# Side-chain preferences of an antibody Fv against the MICAL1 calponin-homology domain

A helical tryptophan is the most distinctive residue of this site on the calponin-homology domain of mouse MICAL1. It lies among aliphatic side chains, with a histidine and several glutamates nearby. All structures and binding effects described here come from computation rather than experiment.

Target sequence: SAGTEELLHWCQEQTAGFPGVHVTDFSSSWADGLALCALVHHLQPGLLEPSELQGMGALEATTWALRVAEHELGITPVLSAQAVMAGSDPLGLIAYLSHFHSAFK

Starting Fv: VH: QVQLVQSGAEVKKPGASVKVSCKASGYTFTNNLMHWVRQAPGQGLEWMGRIIPKIGNTKYAPRLQDRVTMTRDTSTSTVYMELSSLRSEDTAVYYCARYRYPRSLEYWGQGTTVTVSS VL: DVVMTQSPLSLPVTLGQPASISCKSSQSLEFFPGIFLLHWFQQRPGQSPRRLIYKVSKRASGVPDRFSGSGSGTDFTLKISRVEAEDVGVYYCMQTVQLPYTFGQGTRLEIK

Here is the predicted structure of the unmutated complex.
């Protein structure tokens, strides 16, 4: 829909330039956790420093981003780290990302 | 140079309110969370709460939740902490401190003494 | 709330000698495997606190290397290898694993 396309574009803008991140959907382009980490870092610097992410696998990075966003920003996850990695709940990811959009627009 | 400069000392009566300011300079104000910590005379440190200056979101210590309000003005790079219904046990030095995850409270203001007496 | 307990509460030390301060938490401070959110602050007489150590063992900028931190789980230690006159003050541990963030009660270091 038009709202979903607007959210995708916003996510692309917020994550642009982060190494290894190319947001193109609400599933596979988020699977390694880097896009989510990039989003949190860009929206609120001082929470997910790139140097803290070196050497993390997909599960670690995704889990850390979800926990930091909840703990420090108050944005409660609506899907699991496993669902993000599997790309198995794109509607859940859209709902989750829309909370970031609402909080930071 | 990062600096956090707080407003001056206050003397208040029980039941009144106090609003302490904390002006930030030397960094981009919205890039970090701001926390408030207080210290009663001769006592330790008590975390009061924090604000996210970029979006205005707050979290408060449960003991103070009903009486504390934190706000900010991004145009002046200033955070405010207001404590209402003051009691004598609220007599303390109040500090603002810049927070960075996971490195904690990096820089502290000079402190603002609030004295509550009848 | 996570309770942070420091010992000793008063620590007289001879100049040039080592000092050690213990901090124990009522529950694990592990936020992520191998990552403990335990920090140390110094408050010199009449001054604001300043950060000494973050994440157990990382020295903050400008902190002399005679300060070191260690520990894991619920048991943490701040050490000063050789105490200097400027080290007089109160030392606090703090956890940032869960809200409300909490401090230890403080350890007053004095030169005897």
């Amino acid at each position: 829909s038009a709202g979903t396309e607007e959210l995708l574009h916003w996510c692309q803008e917020q994550t642009a330039g982060f190494p290894g991140v190319h947001v193109t959907d609400f599933s596979s382009s988020w699977a390694d956790g880097l896009a989510l980490c990039a989003l949190v870092h860009h929206l609120q610097p001082g929470l997910l420093e790139p140097s803290e992410l070196q050497g993390m696998g997909a599960l670690e990075a995704t889990t850390w981003a979800l926990r930091v966003a909840e703990h420090e920003l108050g944005i409660t996850p609506v899907l699991s780290a496993q669902a993000v990695m599997a790309g198995s709940d794109p509607l859940g990811l859209i709902a989750y990302l829309s909370h970031f959009h609402s909080a930071f627009k | 140079q990062v600096q956090l400069v707080q407003s001056g000392a206050e003397v208040k009566k029980p039941g009144a309110s106090v609003k302490v300011s904390c002006k930030a300079s030397g960094y981009t104000f919205t890039n970090n969370l701001m926390h408030w910590v207080r210290q009663a005379p001769g006592q330790g440190l008590e975390w009061m709460g924090r604000i996210i200056p970029k979006i205005g979101n707050t979290k408060y210590a449960p003991r103070l939740q009903d009486r504390v309000t934190m706000t900010r003005d991004t145009s002046t790079s200033t955070v405010y902490m207001e404590l209402s219904s003051l009691r004598s046990e609220d007599t303390a030095v109040y500090y603002c401190a810049r927070y960075r995850y996971p490195r904690s409270l990096e820089y502290w203001g000079q402190g603002t003494t609030v004295t509550v007496s009848s | 709330d996570v309770v942070m307990t420091q010992s000793p509460l008063s620590l007289p030390v001879t100049l040039g000698q080592p000092a050690s301060i213990s901090c124990k938490s009522s529950q694990s401070l592990e936020f992520f495997p191998g990552i403990f959110l335990l920090h140390w602050f110094q408050q010199r007489p009449g001054q604001s606190p300043r950060r000494l150590i973050y994440k157990v063992s990382k020295r903050a900028s400008g902190v002399p290397d005679r300060f070191s931190g260690s520990g894991s789980g619920t048991d943490f230690t701040l050490k000063i290898s050789r105490v200097e006159a400027e080290d007089v003050g109160v030392y606090y541990c703090m956890q940032t694993v869960q809200l409300p963030y909490t401090f230890g009660q403080g350890t007053r270091l004095e030169i005897k």

Numbering is sequential along each chain. Binder residues are labelled VH or VL, and unlabelled residues belong to the target. Each candidate is compared with its parent, the best design so far.

## 1. VH Arg100→Tyr

VH Arg100→Tyr leaves predicted binding essentially unchanged. In CDR-H3, the tyrosine keeps arginine's contact with Gly46 and adds a hydrogen bond to Glu49, without evident benefit. The starting design remains the parent.

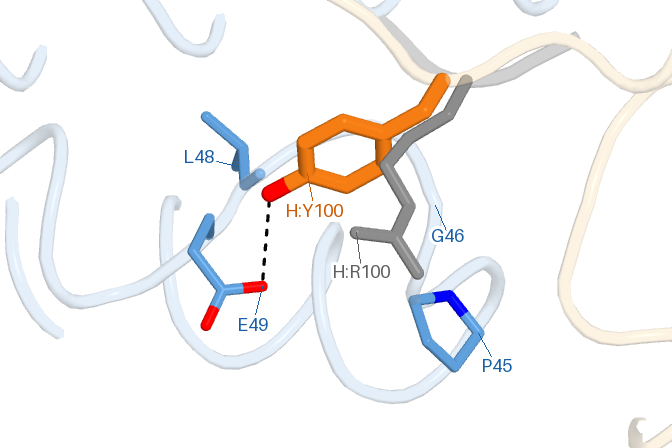
VH Arg100→Tyr near Gly46 and Glu49, with the old side chain gray, the new one orange and target residues blue. These views use one predicted model apiece and draw its polar contacts as dashes; some don't hold up in repeat predictions, and the text doesn't count them.

## 2. VH Lys54→Leu / VL Gln98→Tyr

VH Lys54→Leu / VL Gln98→Tyr is predicted to be severely damaging. The CDR-H2 lysine touches Phe104 and hydrogen-bonds to the Leu43 backbone, a bond leucine's side chain cannot make; the CDR-L3 glutamine only grazes His71. The candidate cannot be placed reliably on the target, and neither mutation can be singled out.

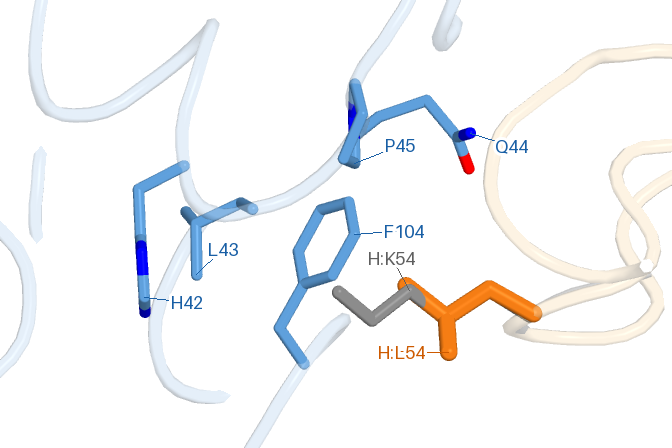
VH Lys54→Leu near Leu43 and Phe104.

## 3. VL Tyr101→Arg

With VL Tyr101→Arg, predicted binding is greatly reduced. The CDR-L3 tyrosine rests against His71 and hydrogen-bonds to Glu72. Losing the ring may outweigh any attraction between arginine and glutamate, although no dependable model of this complex emerges.

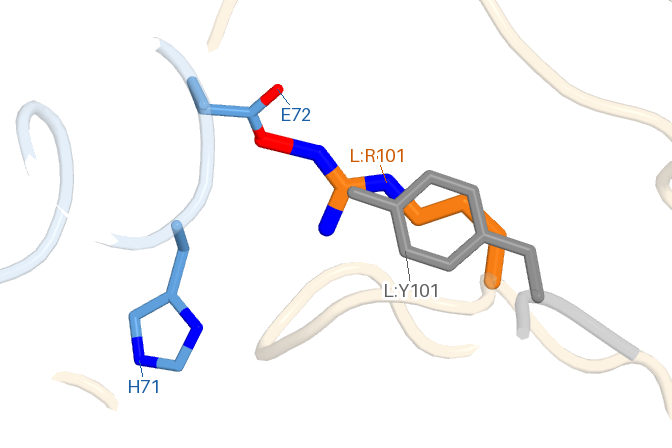
VL Tyr101→Arg beside His71 and Glu72.

## 4. VL Phe32→Met / VL Val97→Ile

VL Phe32→Met / VL Val97→Ile is superior by the score and becomes the parent. In CDR-L1, methionine meets Glu60, Thr63 and Trp64 as phenylalanine does, while isoleucine preserves the CDR-L3 backbone hydrogen bond to His71. These unchanged contacts neither explain the gain nor assign it to one mutation.

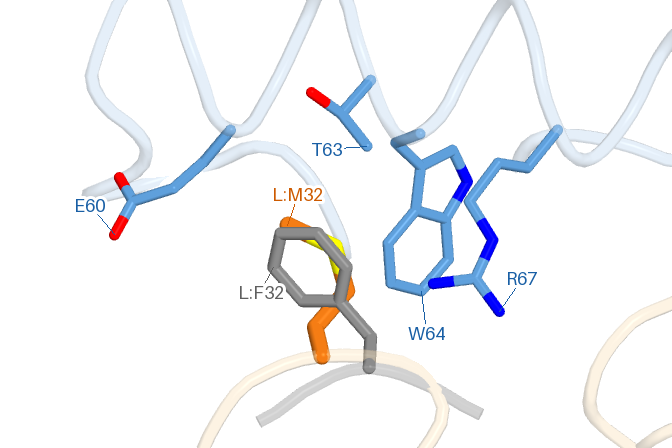
VL Phe32→Met with Glu60, Thr63 and Trp64.

## 5. VH Asn32→Tyr

Predicted binding is greatly improved by VH Asn32→Tyr, which is carried forward. The CDR-H1 asparagine scarcely reaches Gln44 and Gly46, whereas tyrosine lies against Gly46. Glycine leaves its backbone accessible, plausibly suiting a flat ring.

Neighbouring contacts also shift: VH Tyr99 gains Leu47 and VH Pro102 gains Trp64, while losses include the hydrogen bond from VH Lys54 to Leu43.

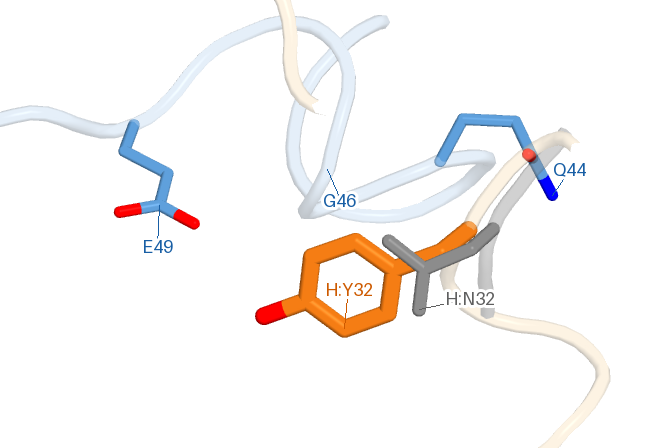
VH Asn32→Tyr near Gln44, Gly46 and Glu49.

## 6. VL Phe31→Ser

VL Phe31→Ser is predicted to be tolerated, but is not adopted. Serine gives up the ring's packing against Trp64 and Arg67 yet keeps the backbone hydrogen bond to Arg67. A renewed contact between VL Ile35 and Trp64 may compensate.

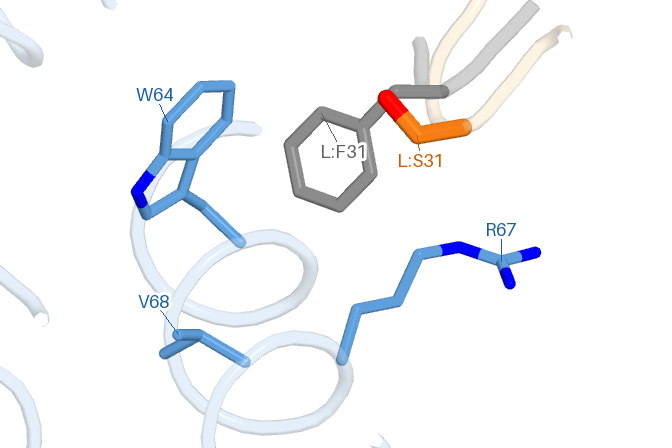
VL Phe31→Ser beside Trp64, Arg67 and Val68.

## 7. VH Tyr101→Trp

VH Tyr101→Trp scores about level with the parent, which is retained. Both residues contact Leu47, Trp64, Val68 and Glu72 and share a main-chain hydrogen bond with Gly46. The larger indole also reaches His71, but VH Tyr99 loses Leu47, suggesting an even exchange.

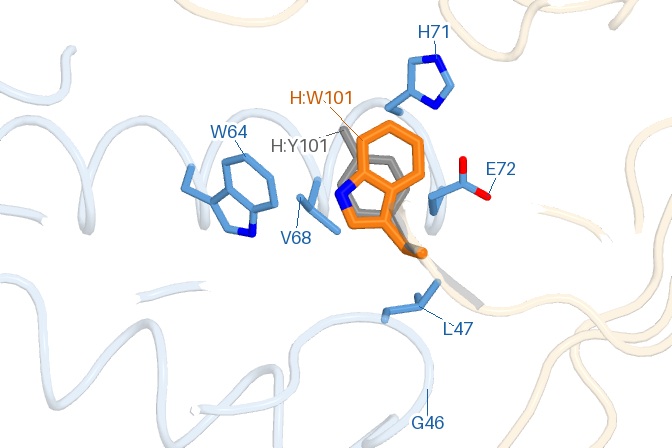
VH Tyr101→Trp among Leu47, Trp64, Val68 and His71.

## 8. VH Tyr99→Ile / VL Tyr101→Arg

VH Tyr99→Ile / VL Tyr101→Arg is inferior by the score. Both parental tyrosines hydrogen-bond to Glu72. Arginine substitutes a salt bridge, but isoleucine hardly reaches the target and abandons Leu47. Charge pairing apparently fails to replace the two phenolic side chains, though their separate costs here are unresolved.

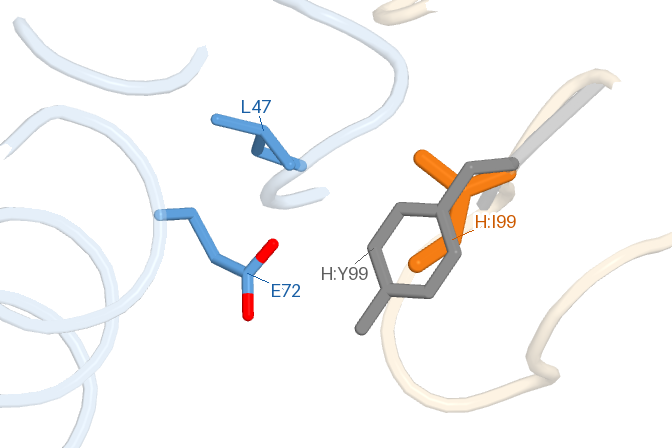
VH Tyr99→Ile near Leu47 and Glu72.

## 9. VH Pro102→Gly

Predicted binding is about the same after VH Pro102→Gly, and the parent stands. Proline touches Glu52 and Trp64, whereas glycine makes no persistent contact, and VH Tyr101 also loses Trp64. The contacts do not explain why this costs so little.

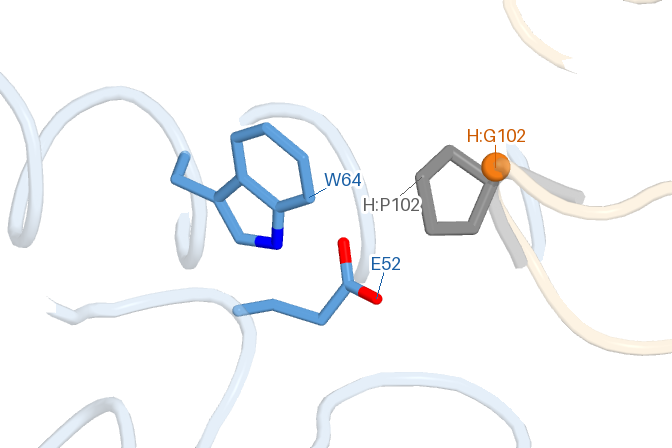
VH Pro102→Gly with Glu52 and Trp64.

## 10. VL Phe31→Asp / VL Gln98→Arg

VL Phe31→Asp / VL Gln98→Arg reduces predicted binding. Where phenylalanine covers Trp64 and Arg67, aspartate hydrogen-bonds to the former and forms a salt bridge with the latter. The new arginine loses glutamine's marginal contact with His71. Stripping water from a carboxylate may cost more than these bonds return, but either mutation could be responsible.

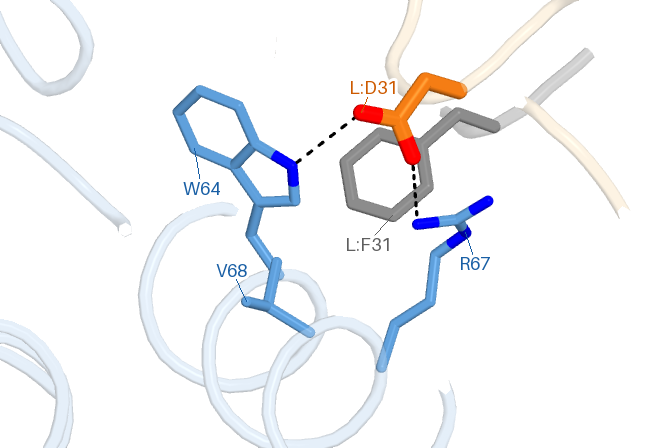
VL Phe31→Asp near Trp64 and Arg67.

## 11. VH Arg100→His / VH Pro102→Gly

The pair VH Arg100→His / VH Pro102→Gly is predicted to be damaging. Histidine exchanges a salt bridge to Glu49 for packing against Gly46 and Glu49, and glycine again forfeits proline's contacts. Since the glycine alone is tolerated, CDR-H3 may absorb one change more readily than two.

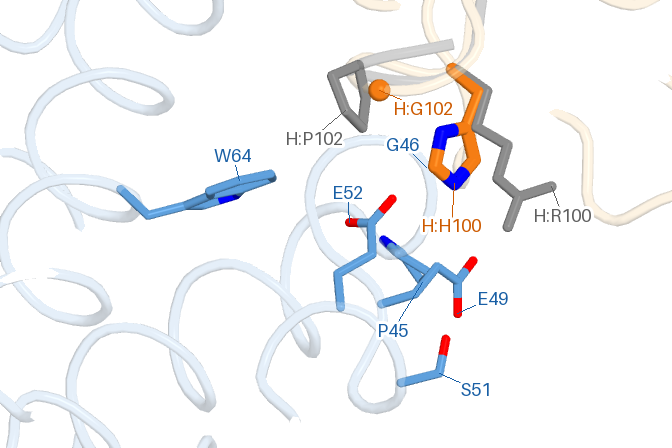
VH Arg100→His / VH Pro102→Gly with Gly46, Glu49, Glu52 and Trp64.

## 12. VH Ile52→Asn / VL Ile97→Val

By the score, VH Ile52→Asn / VL Ile97→Val is far inferior. In CDR-H2, a nonpolar contact with Leu73 gives way to a hydrogen bond to Gln44. The restored valine lacks the backbone bond to His71, and VH Tyr99 loses its bond to Glu72. Valine supports the His71 bond in the starting design, which casts suspicion on the asparagine without isolating it.

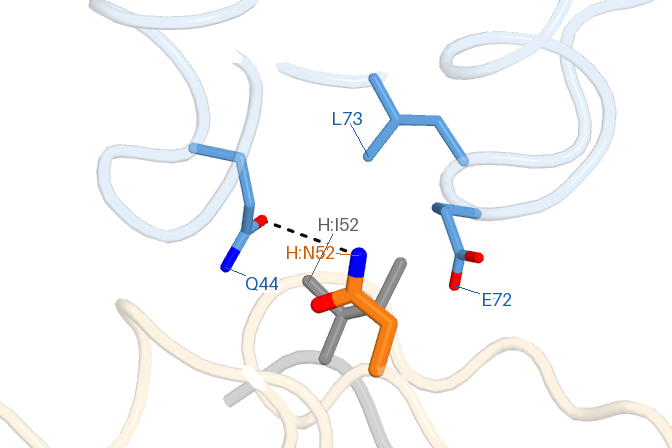
VH Ile52→Asn near Gln44, Glu72 and Leu73.

## 13. VH Tyr101→Phe

VH Tyr101→Phe is predicted to be advantageous and enters the parent. Phenylalanine keeps tyrosine's contacts and adds His71, while VL Phe31 gains Val68 and His71. Elsewhere, VH Ile52 slips from Leu73 and VL Tyr101 loses its bond to Glu72.

Tryptophan also reaches His71, without benefit, so that contact alone is an unlikely explanation. This largely hydrophobic patch may prefer a compact ring with no polar group.

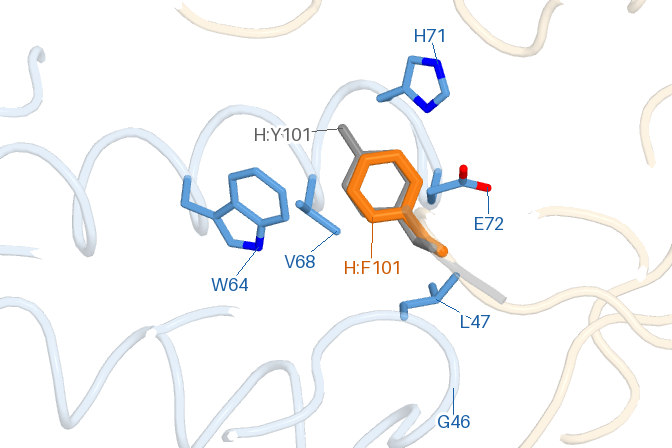
VH Tyr101→Phe among Leu47, Trp64, Val68 and His71.

## 14. VH Ile52→Gln / VH Lys54→Thr

Predicted binding is reduced with VH Ile52→Gln / VH Lys54→Thr. Glutamine replaces a loosely engaged isoleucine and reaches Phe104, but threonine largely loses lysine's contact with that ring. The long aliphatic stem of lysine may matter, although the mutations are not separated.

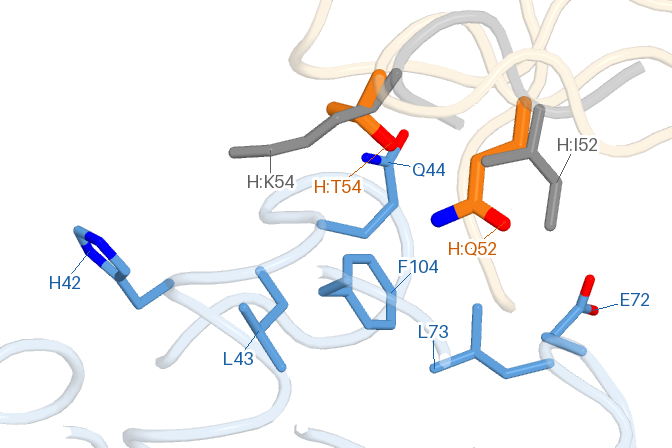
VH Ile52→Gln / VH Lys54→Thr near Gln44, Leu73 and Phe104.

## 15. VH Arg100→His

On its own, VH Arg100→His is predicted to be tolerated, leaving the parent in place. Packing against Gly46 and Glu49 again replaces the salt bridge, which therefore seems dispensable. This supports a combined effect in candidate 11, though the parents differ.

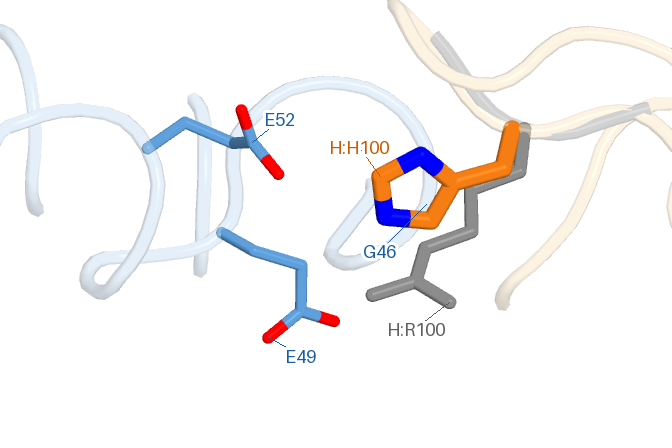
VH Arg100→His beside Gly46 and Glu49.

## 16. VH Ile52→Met

VH Ile52→Met makes no appreciable difference to predicted binding and is not kept. Methionine settles against Gln44, Leu73 and Phe104, where isoleucine makes only glancing contact with the target. Additional packing here appears to offer little.

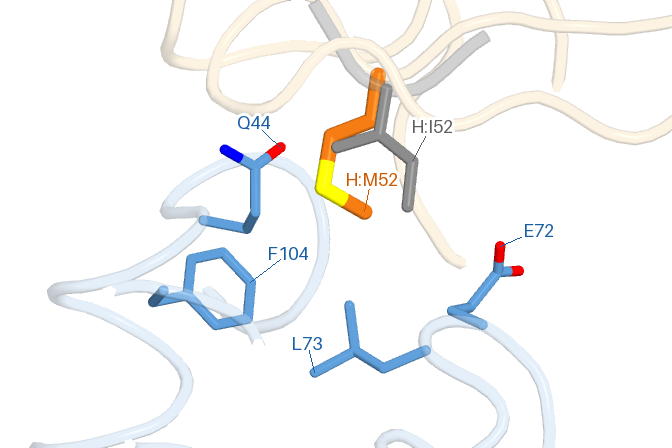
VH Ile52→Met with Gln44, Leu73 and Phe104.

## 17. VH Asn31→Asp / VH Arg100→Thr

With VH Asn31→Asp / VH Arg100→Thr, predicted binding is effectively unchanged, so the parent remains. Aspartate preserves the Pro45 contact and the main-chain bond to Gly46, which needs no side-chain amide. Threonine touches Gly46 and gives up the Glu49 salt bridge.

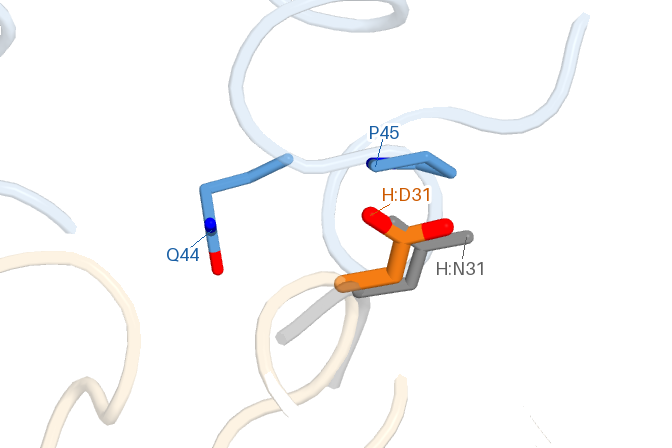
VH Asn31→Asp near Gln44 and Pro45.

## The final design and the target's preferences

Candidate 13 is the best design, far superior to the start by the score and with a confidently modelled interface. It carries VH Asn32→Tyr / VH Tyr101→Phe / VL Phe32→Met / VL Val97→Ile.

Final Fv: VH: QVQLVQSGAEVKKPGASVKVSCKASGYTFTNYLMHWVRQAPGQGLEWMGRIIPKIGNTKYAPRLQDRVTMTRDTSTSTVYMELSSLRSEDTAVYYCARYRFPRSLEYWGQGTTVTVSS VL: DVVMTQSPLSLPVTLGQPASISCKSSQSLEFMPGIFLLHWFQQRPGQSPRRLIYKVSKRASGVPDRFSGSGSGTDFTLKISRVEAEDVGVYYCMQTIQLPYTFGQGTRLEIK

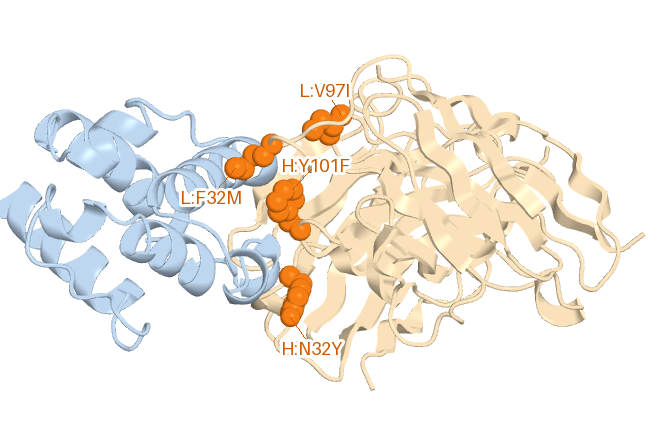
The final complex, with the target pale blue, the binder pale orange and side chains that differ from the start as orange spheres.

The predictions most clearly favor two aromatic residues: tyrosine at VH 32 against Gly46, and phenylalanine at VH 101 among Leu47, Trp64, Val68 and His71. They also favor VL Met32 and VL Ile97 as a pair. Around these, VH Tyr99 hydrogen-bonds to Glu72, while VH Arg103 and VL Lys55 form salt bridges with Glu52 whose importance is untested.

VH 100 accepts varied side chains, and serine at VL 31, methionine at VH 52 and glycine at VH 102 are each tolerated. The predictions disfavor arginine at VL 101 and histidine at VH 100 combined with glycine at VH 102. Paired mutations also caution, less certainly, against polar residues at VH 52, aspartate at VL 31, and replacing VH Lys54, VH Tyr99 or VL Gln98. Overall, the modelled site rewards well-fitted rings and nonpolar side chains more than added salt bridges.